The target is the glyceraldehyde dehydrogenase medium chain (cutB) from Sulfolobus acidocaldarius.

Target sequence: MYPPEFSYVRAESLQEALKFLEGNDNTRPLAGGQSLIPMLKLRVLSPDYILDINRLNELNYVKTSLNGVSIGALTRYHDILSNDIVKSKVPLMHHATRTIGDMQVRNMGTIGGAISNADPASDMPVVLTALNATIILSSASGSRSVKALDFFKGPFTTDTNKGELVTQIEVPVLDGYKTVYKKVVRRAGDYALASVALAIKLKGNEIEDIKLAYGGVHDKPFRAMEVEKNVIGKKLNDDLVKDIASKVSSQINPPSDHRGSSWYRREVVKVLTMKAFKEVA

Starting nanobody, numbered sequentially along its chain: QVQLVESGGGVVQPGRSLRLSCAASGFTFDDYYMGWYRQAPGKQRELVAYIYGSSGSTYYADSVKGRFTISRDNSKNTMYLQMNSLKPEDTAVYYCARGDWSLEDYFDYWGQGTQVTVSS

Folding the sequences together gives this model.
Amino acid sequence: MYPPEFSYVRAESLQEALKFLEGNDNTRPLAGGQSLIPMLKLRVLSPDYILDINRLNELNYVKTSLNGVSIGALTRYHDILSNDIVKSKVPLMHHATRTIGDMQVRNMGTIGGAISNADPASDMPVVLTALNATIILSSASGSRSVKALDFFKGPFTTDTNKGELVTQIEVPVLDGYKTVYKKVVRRAGDYALASVALAIKLKGNEIEDIKLAYGGVHDKPFRAMEVEKNVIGKKLNDDLVKDIASKVSSQINPPSDHRGSSWYRREVVKVLTMKAFKEVA
Amino acid sequence: QVQLVESGGGVVQPGRSLRLSCAASGFTFDDYYMGWYRQAPGKQRELVAYIYGSSGSTYYADSVKGRFTISRDNSKNTMYLQMNSLKPEDTAVYYCARGDWSLEDYFDYWGQGTQVTVSS
């Protein structure tokens, strides 16, 4: 049988796109190539309109800002990976972007498309959750900010309201932090079985601050906030890392699928956690 | 062997309720998210709702939000769909499905379906 019919519309400016979204219910923005196709295949999103925003060059940028780095929602992964500002100021994002697919996938994927799709196994939502980045949502009537911790609501579900479009991501610069991103995949370039994003600031061997997030092992990016609070002020050593790994493994809610069982993902999380801390120690 | 068996379909008048059940076997039910799909004559199969593992996170299609409730009882390996305020456009074969995020369709096993008909 046919897929549901929809109309394709291309916007030439942000104002045009936002006005279209305000006036036309059941519209799905298209950003990049591949990140929106799975949602259409789920058929849960049977839009009347596909609004192609790929020509909105005003949303394609990486700039320094007062409190961090501003990234336009249509910035391609390839451009993020090769960007000197991201490489120097947000190395966690740079490293995670390197793990995303092959060059053709990175050329077509956008940061805004990835976080709007909100696949639980996706890399960028994990990074943004670890950094608690600010996500800017624009509509015809104005804009609002949402923290990454409040933006991802569940599998393929975000805090985006009717008529809103993700237009910018603000990422903090964490001076003095060591960062690492690791994931386990079944095949190179696949979605993660499990992933970890770690940012840690040490005073000597004492934990001054820590940000710890996981992907592929919960219904949305999991931020281990209770564990983070409990380890502030403690000395980083092998026994503490084992305790962290065990506690995180008990707090996640990993699925079973053909990539791996729930039990296997809990074990992978323990190993990933220990490897991440070893790299920053 | 994975088996998913739907029950509870039938013919009802508009505005009435039905409760569908999906009995699952052959896998660790608690570990999988589960979904209900439906297919009306001449139309593509569409996702109605899904429910994530033990945490209970749920998703509903806009057409059923506020009227349908998905739930699961992991002790009985059973998923449910409570369908209230039924409309003629809810007429379809309803399928139970087991979730797999790595697949293109995000579900790997399907039941045989149960017919729901809403008519005067």

All structures and binding effects here are inferred by computation, not measured.

## Trial 1

We need a binder at least as good as our baseline, the starting nanobody. Do p.Asp30Ser, p.Tyr50Trp and p.Glu104Pro together clear that bar?

Yes, they are predicted to surpass it, and all three are kept. In the binder's CDR2, Trp50 rests against target Pro155 as tyrosine does, but gives up a hydrogen bond to its backbone. A broader ring may suit this nonpolar surface. Binder Pro104 adds a faint touch on target Pro38 and Leu42, while position 30 has no lasting contact either way. We cannot credit any single mutation.

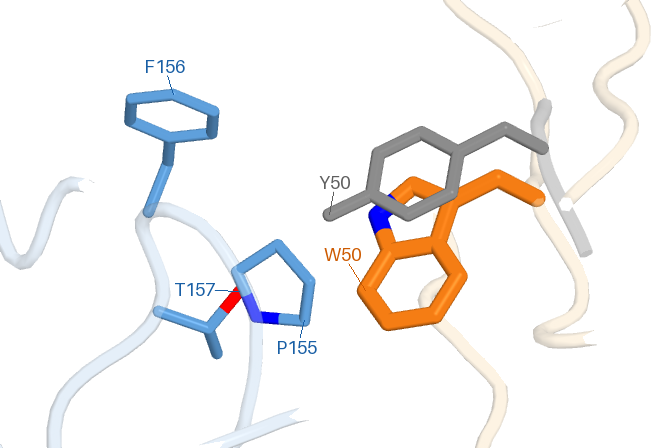
The p.Tyr50Trp mutation, old side chain gray and new orange, with target Pro155, Phe156 and Thr157 in blue. Here and below, any dashes link polar atoms that lie close in one sampled model; a bond that most other predictions lack is treated as absent in the text.

## Trial 2

Can you tell how binding shifts, if at all, with p.Gly53Pro, p.Ser55Gly and p.Ser57Asn?

Predicted binding hardly shifts, so the baseline stays. The nanobody repositions, and its Pro53 meets target Pro255. Binder Asn57 preserves a hydrogen bond to target Asp219, but Gly55 loses the one serine makes. Gains and losses may cancel.

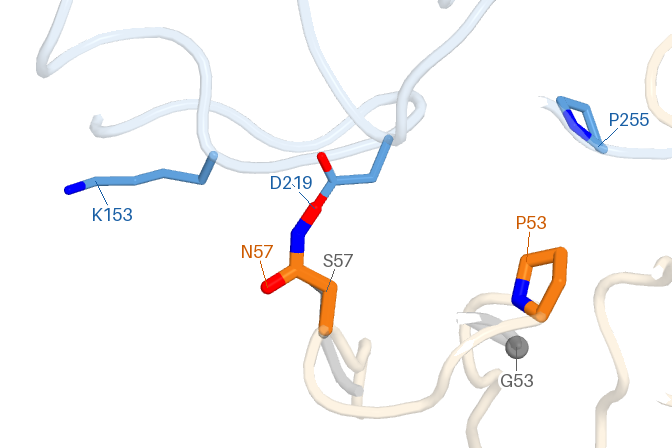
The p.Ser57Asn and p.Gly53Pro mutations, with target Lys153, Asp219 and Pro255.

## Trial 3

Would p.Trp50Tyr, p.Leu103Glu and p.Pro104Phe strengthen the grip?

No, the predicted grip weakens, and we keep the baseline. No reliable bound structure emerges, so new contacts cannot explain the result. In the baseline, binder Leu103 lies against target His258. A charged glutamate might be costly to bury there, but either other mutation could be responsible.

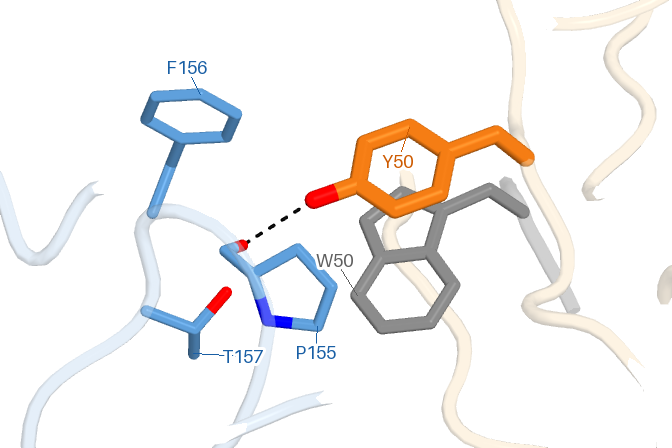
The p.Trp50Tyr mutation, with target Pro155, Phe156 and Thr157.

## Trial 4

Is binding worse or better with p.Gly53Pro alone?

Better, the prediction says, and Pro53 joins the baseline. Where glycine has no stable contact, proline sits against target Pro255 and its backbone hydrogen-bonds to target Asn253. Neighbouring binder Tyr52 gains contact with target Pro155 and a hydrogen bond to the backbone of target His218. Proline restricts backbone motion and may hold CDR2 in a useful shape. Its companions in trial 2 apparently offset this benefit.

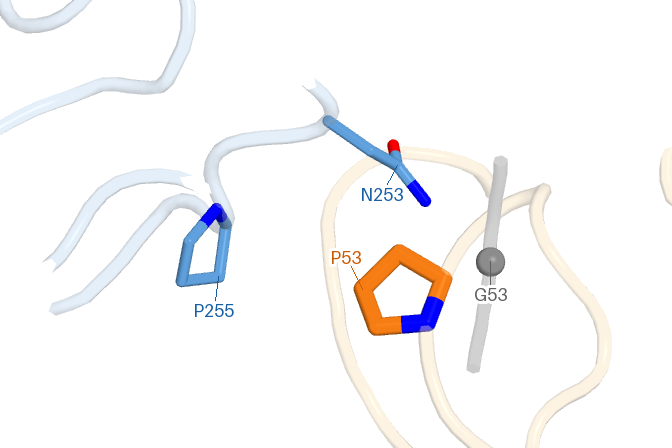
The p.Gly53Pro mutation, with target Asn253 and Pro255.

## Trial 5

Does a variant with p.Ser55Gly, p.Tyr59Trp and p.Trp101Leu measure up to the baseline?

Yes, it roughly matches it in predicted binding, but is not adopted. Binder Leu101 retains target Pro155 and adds Phe156, while binder Trp59 trades target Val44 for Leu40. The nanobody moves, and its framework loses hydrogen bonds to target Leu42 and Arg43, perhaps balancing the new packing.

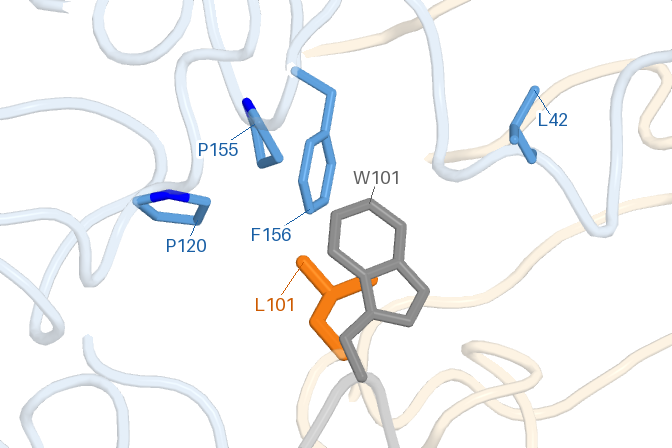
The p.Trp101Leu mutation, with target Leu42, Pro120, Pro155 and Phe156.

## Trial 6

How does binding move, if at all, with p.Tyr33His and p.Ser55Gly?

Computed binding stays about level, and the baseline stands. Neither tyrosine nor histidine at binder position 33 engages the target steadily here, and binder Ser55 only grazes target Asp219 and Asn253. The binding arrangement changes, but these side chains seem to have little to lose.

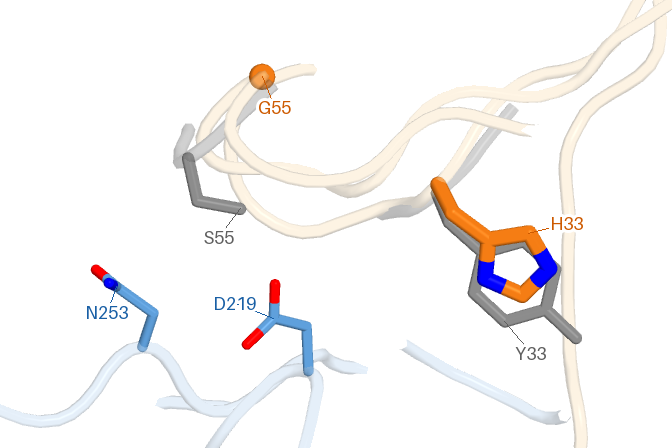
The p.Ser55Gly and p.Tyr33His mutations, with target Asp219 and Asn253.

## Trial 7

Would p.Ser55Gly with p.Leu103Tyr tighten the nanobody's hold?

No, the modelled hold loosens, and the pair is dropped. Binder Leu103 fits against target His258, whereas the bulkier tyrosine only brushes it. Since Gly55 also appears in variants that hold level, suspicion falls on Tyr103, although it is not tested alone.

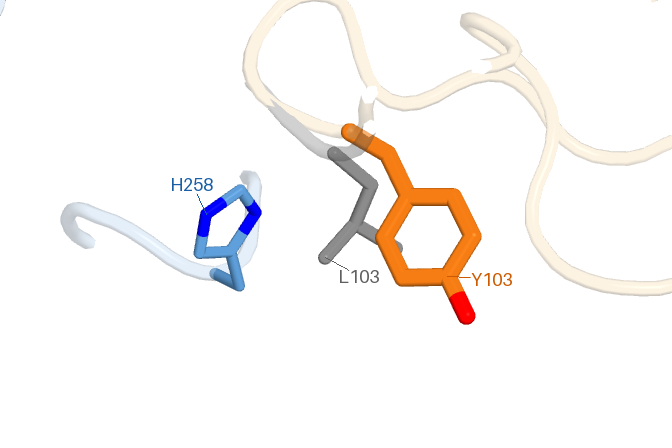
The p.Leu103Tyr mutation, with target His258.

## Trial 8

Do p.Asp100Asn, p.Pro104Tyr and p.Tyr106Ile make binding worse or better?

Worse, by prediction, so none is kept. Binder Asn100 removes a negative charge near target Asp257 and preserves the hydrogen bonds to target His258, which sounds helpful. Yet the nanobody shifts: its Ile106 meets target Leu40 and Val44 instead of Pro38 and Leu42, and its Tyr104 only skims the surface. Contacts with target Ser256 and Arg43 are lost elsewhere, possibly outweighing any relief from repulsion.

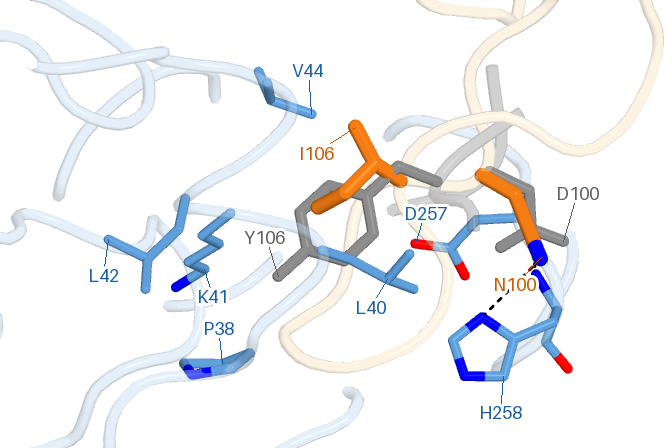
The p.Asp100Asn and p.Tyr106Ile mutations, with target residues including Leu40, Val44, Asp257 and His258.

## Trial 9

With p.Ser55Gly, p.Asp105Ser and p.Tyr106Phe, is the binder at least as good as the baseline?

Yes, it is predicted to be slightly better, and becomes the baseline. Lacking tyrosine's hydroxyl, binder Phe106 leaves target Pro38 and Leu42 for Val44 and Phe156, plausible partners for a nonpolar ring. Binder Ser105 grazes target Leu42, and Gly55 makes no lasting contact. Binder Tyr33 gains target Pro155 and Pro255, though hydrogen bonds lost elsewhere may limit the benefit.

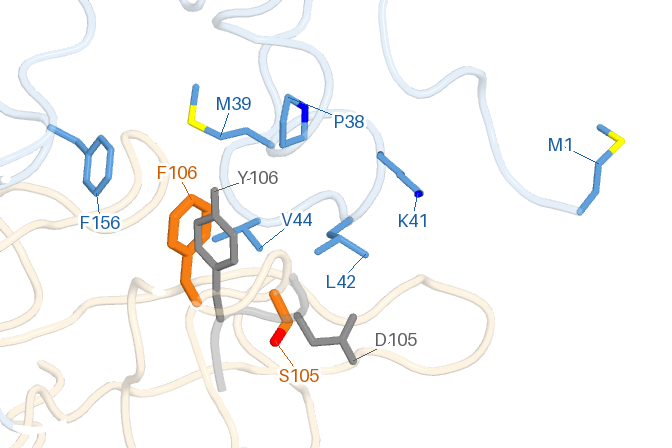
The p.Tyr106Phe and p.Asp105Ser mutations, with target residues including Pro38, Leu42, Val44 and Phe156.

## Trial 10

Which way, if either, does binding shift with p.Ser57Met and p.Ser102Lys?

Sharply downward in the prediction, leaving the baseline in place. The complex cannot be modelled with confidence, so we have only the old contacts. Binder Ser57 hydrogen-bonds to target Asp219, and binder Ser102 to target His258 while lying against Arg259. Both hydroxyls disappear, and lysine may bring crowding and repulsion beside that arginine.

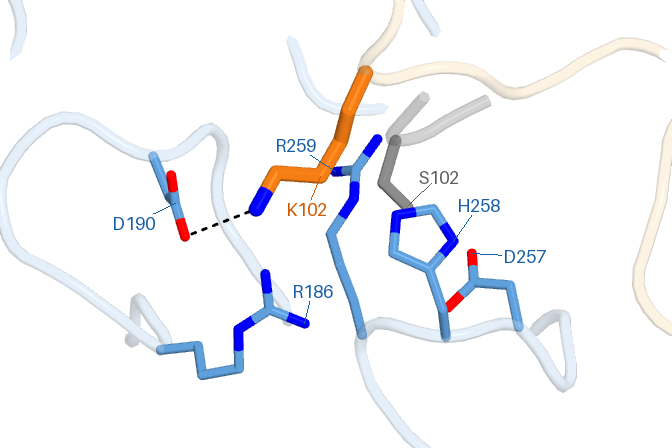
The p.Ser102Lys mutation, with target Arg186, Asp190, Asp257, His258 and Arg259.

## Trial 11

Would p.Gly99Ser, p.Ser105Asp and p.Phe106Tyr give a firmer grip?

No, a weaker one is expected, and the baseline is unchanged. Binder Tyr106 hydrogen-bonds to target Arg43 but abandons Val44 and Phe156. Binder Asp105 scarcely reaches that arginine, and Ser99 finds no steady partner. As the nanobody resettles, its Tyr52 and Asp100 lose hydrogen bonds to target His218 and His258, respectively. The new polar contacts apparently fail to repay these losses.

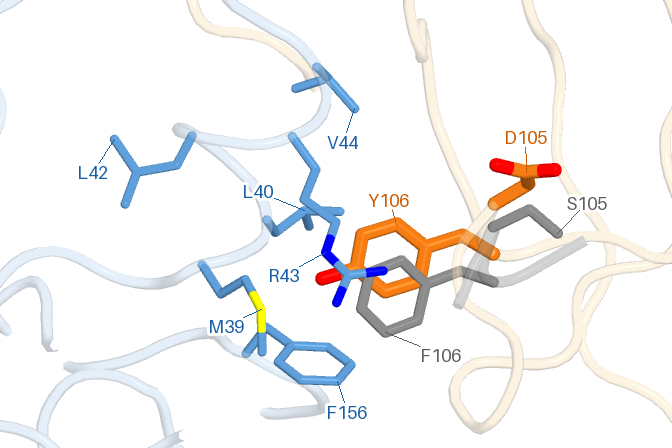
The p.Phe106Tyr and p.Ser105Asp mutations, with target residues including Leu40, Arg43, Val44 and Phe156.

## Trial 12

Is binding better or worse with p.Trp101Leu, p.Ser105Asp and p.Phe106Trp?

Slightly better, as computed, and all three carry forward. Binder Trp106 keeps target Val44 and Phe156, and its larger ring also reaches Lys41 and Leu45. Binder Leu101 retains target Phe156 but lets go of Pro120. Binder Asp105 now forms a salt bridge with target Arg43. Notice that the same aspartate hardly engages in trial 11, so its role seems to depend on its neighbours.

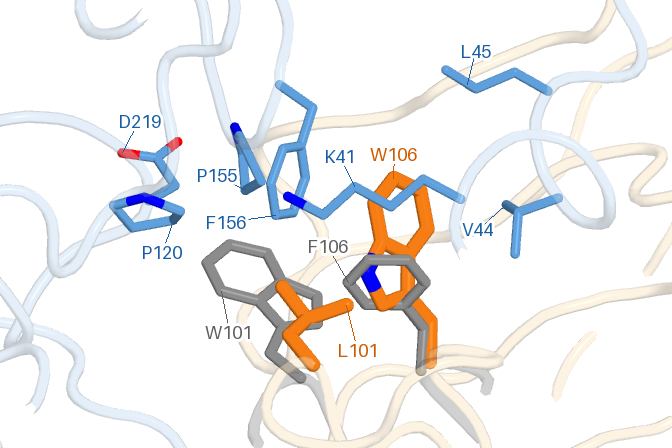
The p.Phe106Trp and p.Trp101Leu mutations, with target residues including Lys41, Val44, Leu45, Pro120 and Phe156.

## Trial 13

Do p.Pro53Glu and p.Leu103Thr clear the bar the baseline sets?

No, predicted binding falls far short, and both are discarded. There is no trustworthy structure to inspect. In the baseline, binder Pro53 and Leu103 lean on target Pro255 and His258, respectively. Polar replacements may spoil that packing, and losing proline may loosen CDR2, but we cannot separate the effects.

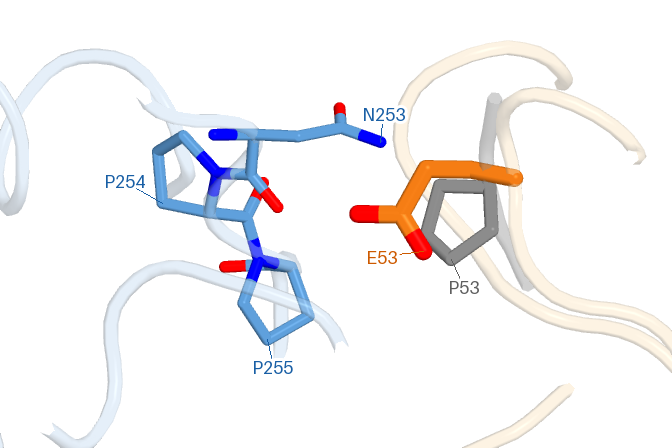
The p.Pro53Glu mutation, with target Asn253, Pro254 and Pro255.

## Trial 14

Can you say what happens to binding with p.Tyr33Trp and p.Leu101Phe?

Very little, according to the prediction, so the baseline remains. Binder Phe101 keeps target Phe156 and adds Pro155, plus a backbone hydrogen bond to target Lys41. Binder Trp33, however, loses tyrosine's contacts with target Pro155 and Pro255. One mutation may be masking the other.

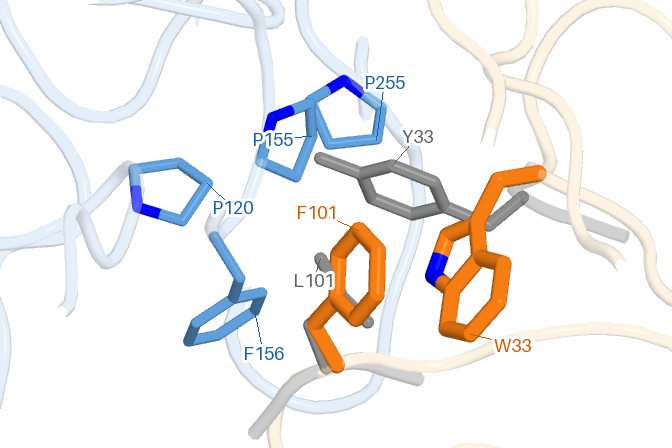
The p.Leu101Phe and p.Tyr33Trp mutations, with target Pro120, Pro155, Phe156 and Pro255.

## Trial 15

Would p.Ser54Lys with p.Leu101Phe strengthen binding?

Yes, predicted binding strengthens, and both are kept. Binder Phe101 again spans target Pro155 and Phe156, where an aromatic ring can lie against other rings, and binder Tyr52 regains target Pro155. Binder Lys54 rests on target Asn253, which serine only brushes, although its charge approaches the likewise positive target Arg266. Added packing may outweigh that repulsion, but neither mutation is isolated.

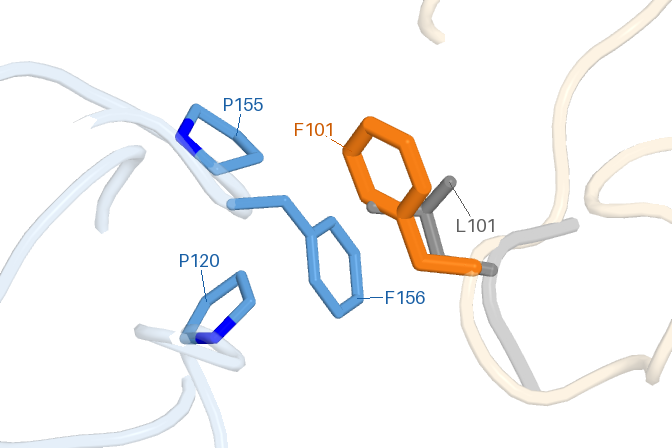
The p.Leu101Phe mutation, with target Pro120, Pro155 and Phe156.

## What does this target want?

The best design comes from trial 15, with a confidently modelled interface and far better predicted binding than the start. It carries p.Asp30Ser, p.Tyr50Trp, p.Gly53Pro, p.Ser54Lys, p.Ser55Gly, p.Trp101Phe, p.Glu104Pro and p.Tyr106Trp.

Final sequence: QVQLVESGGGVVQPGRSLRLSCAASGFTFSDYYMGWYRQAPGKQRELVAWIYPKGGSTYYADSVKGRFTISRDNSKNTMYLQMNSLKPEDTAVYYCARGDFSLPDWFDYWGQGTQVTVSS

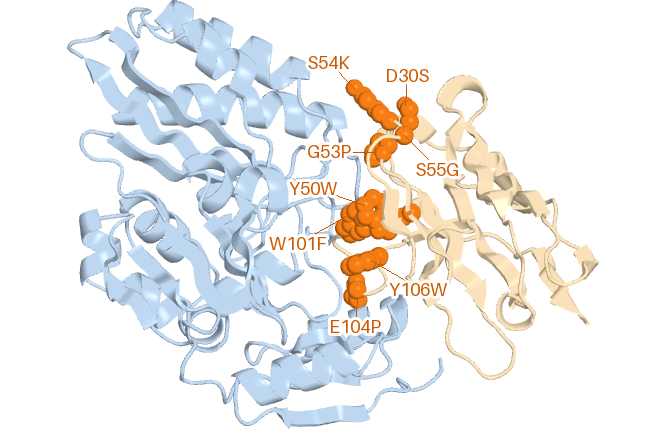
The final complex, target pale blue and binder pale orange, with side chains that differ from the start as orange spheres.

The predictions favor proline at binder position 53, against target Pro255, the only mutation tested alone. More tentatively, they favor aromatic binder residues on nonpolar target surfaces: Trp50, Tyr52 and Phe101 around Pro155 and Phe156, and Trp106 across Val44, Leu45 and Phe156.

They also favor keeping binder Ser57 by target Asp219, an acidic binder Asp105 opposite target Arg43, and the binder's hydrogen-bonding Asp100, small Ser102 and aliphatic Leu103 around target His258.

What should we avoid? The predictions disfavor combinations that put long side chains at binder positions 57 and 102, glutamate at 53, polar residues or tyrosine at 103, or aromatic rings at 104, though each warning rests on mutations made together.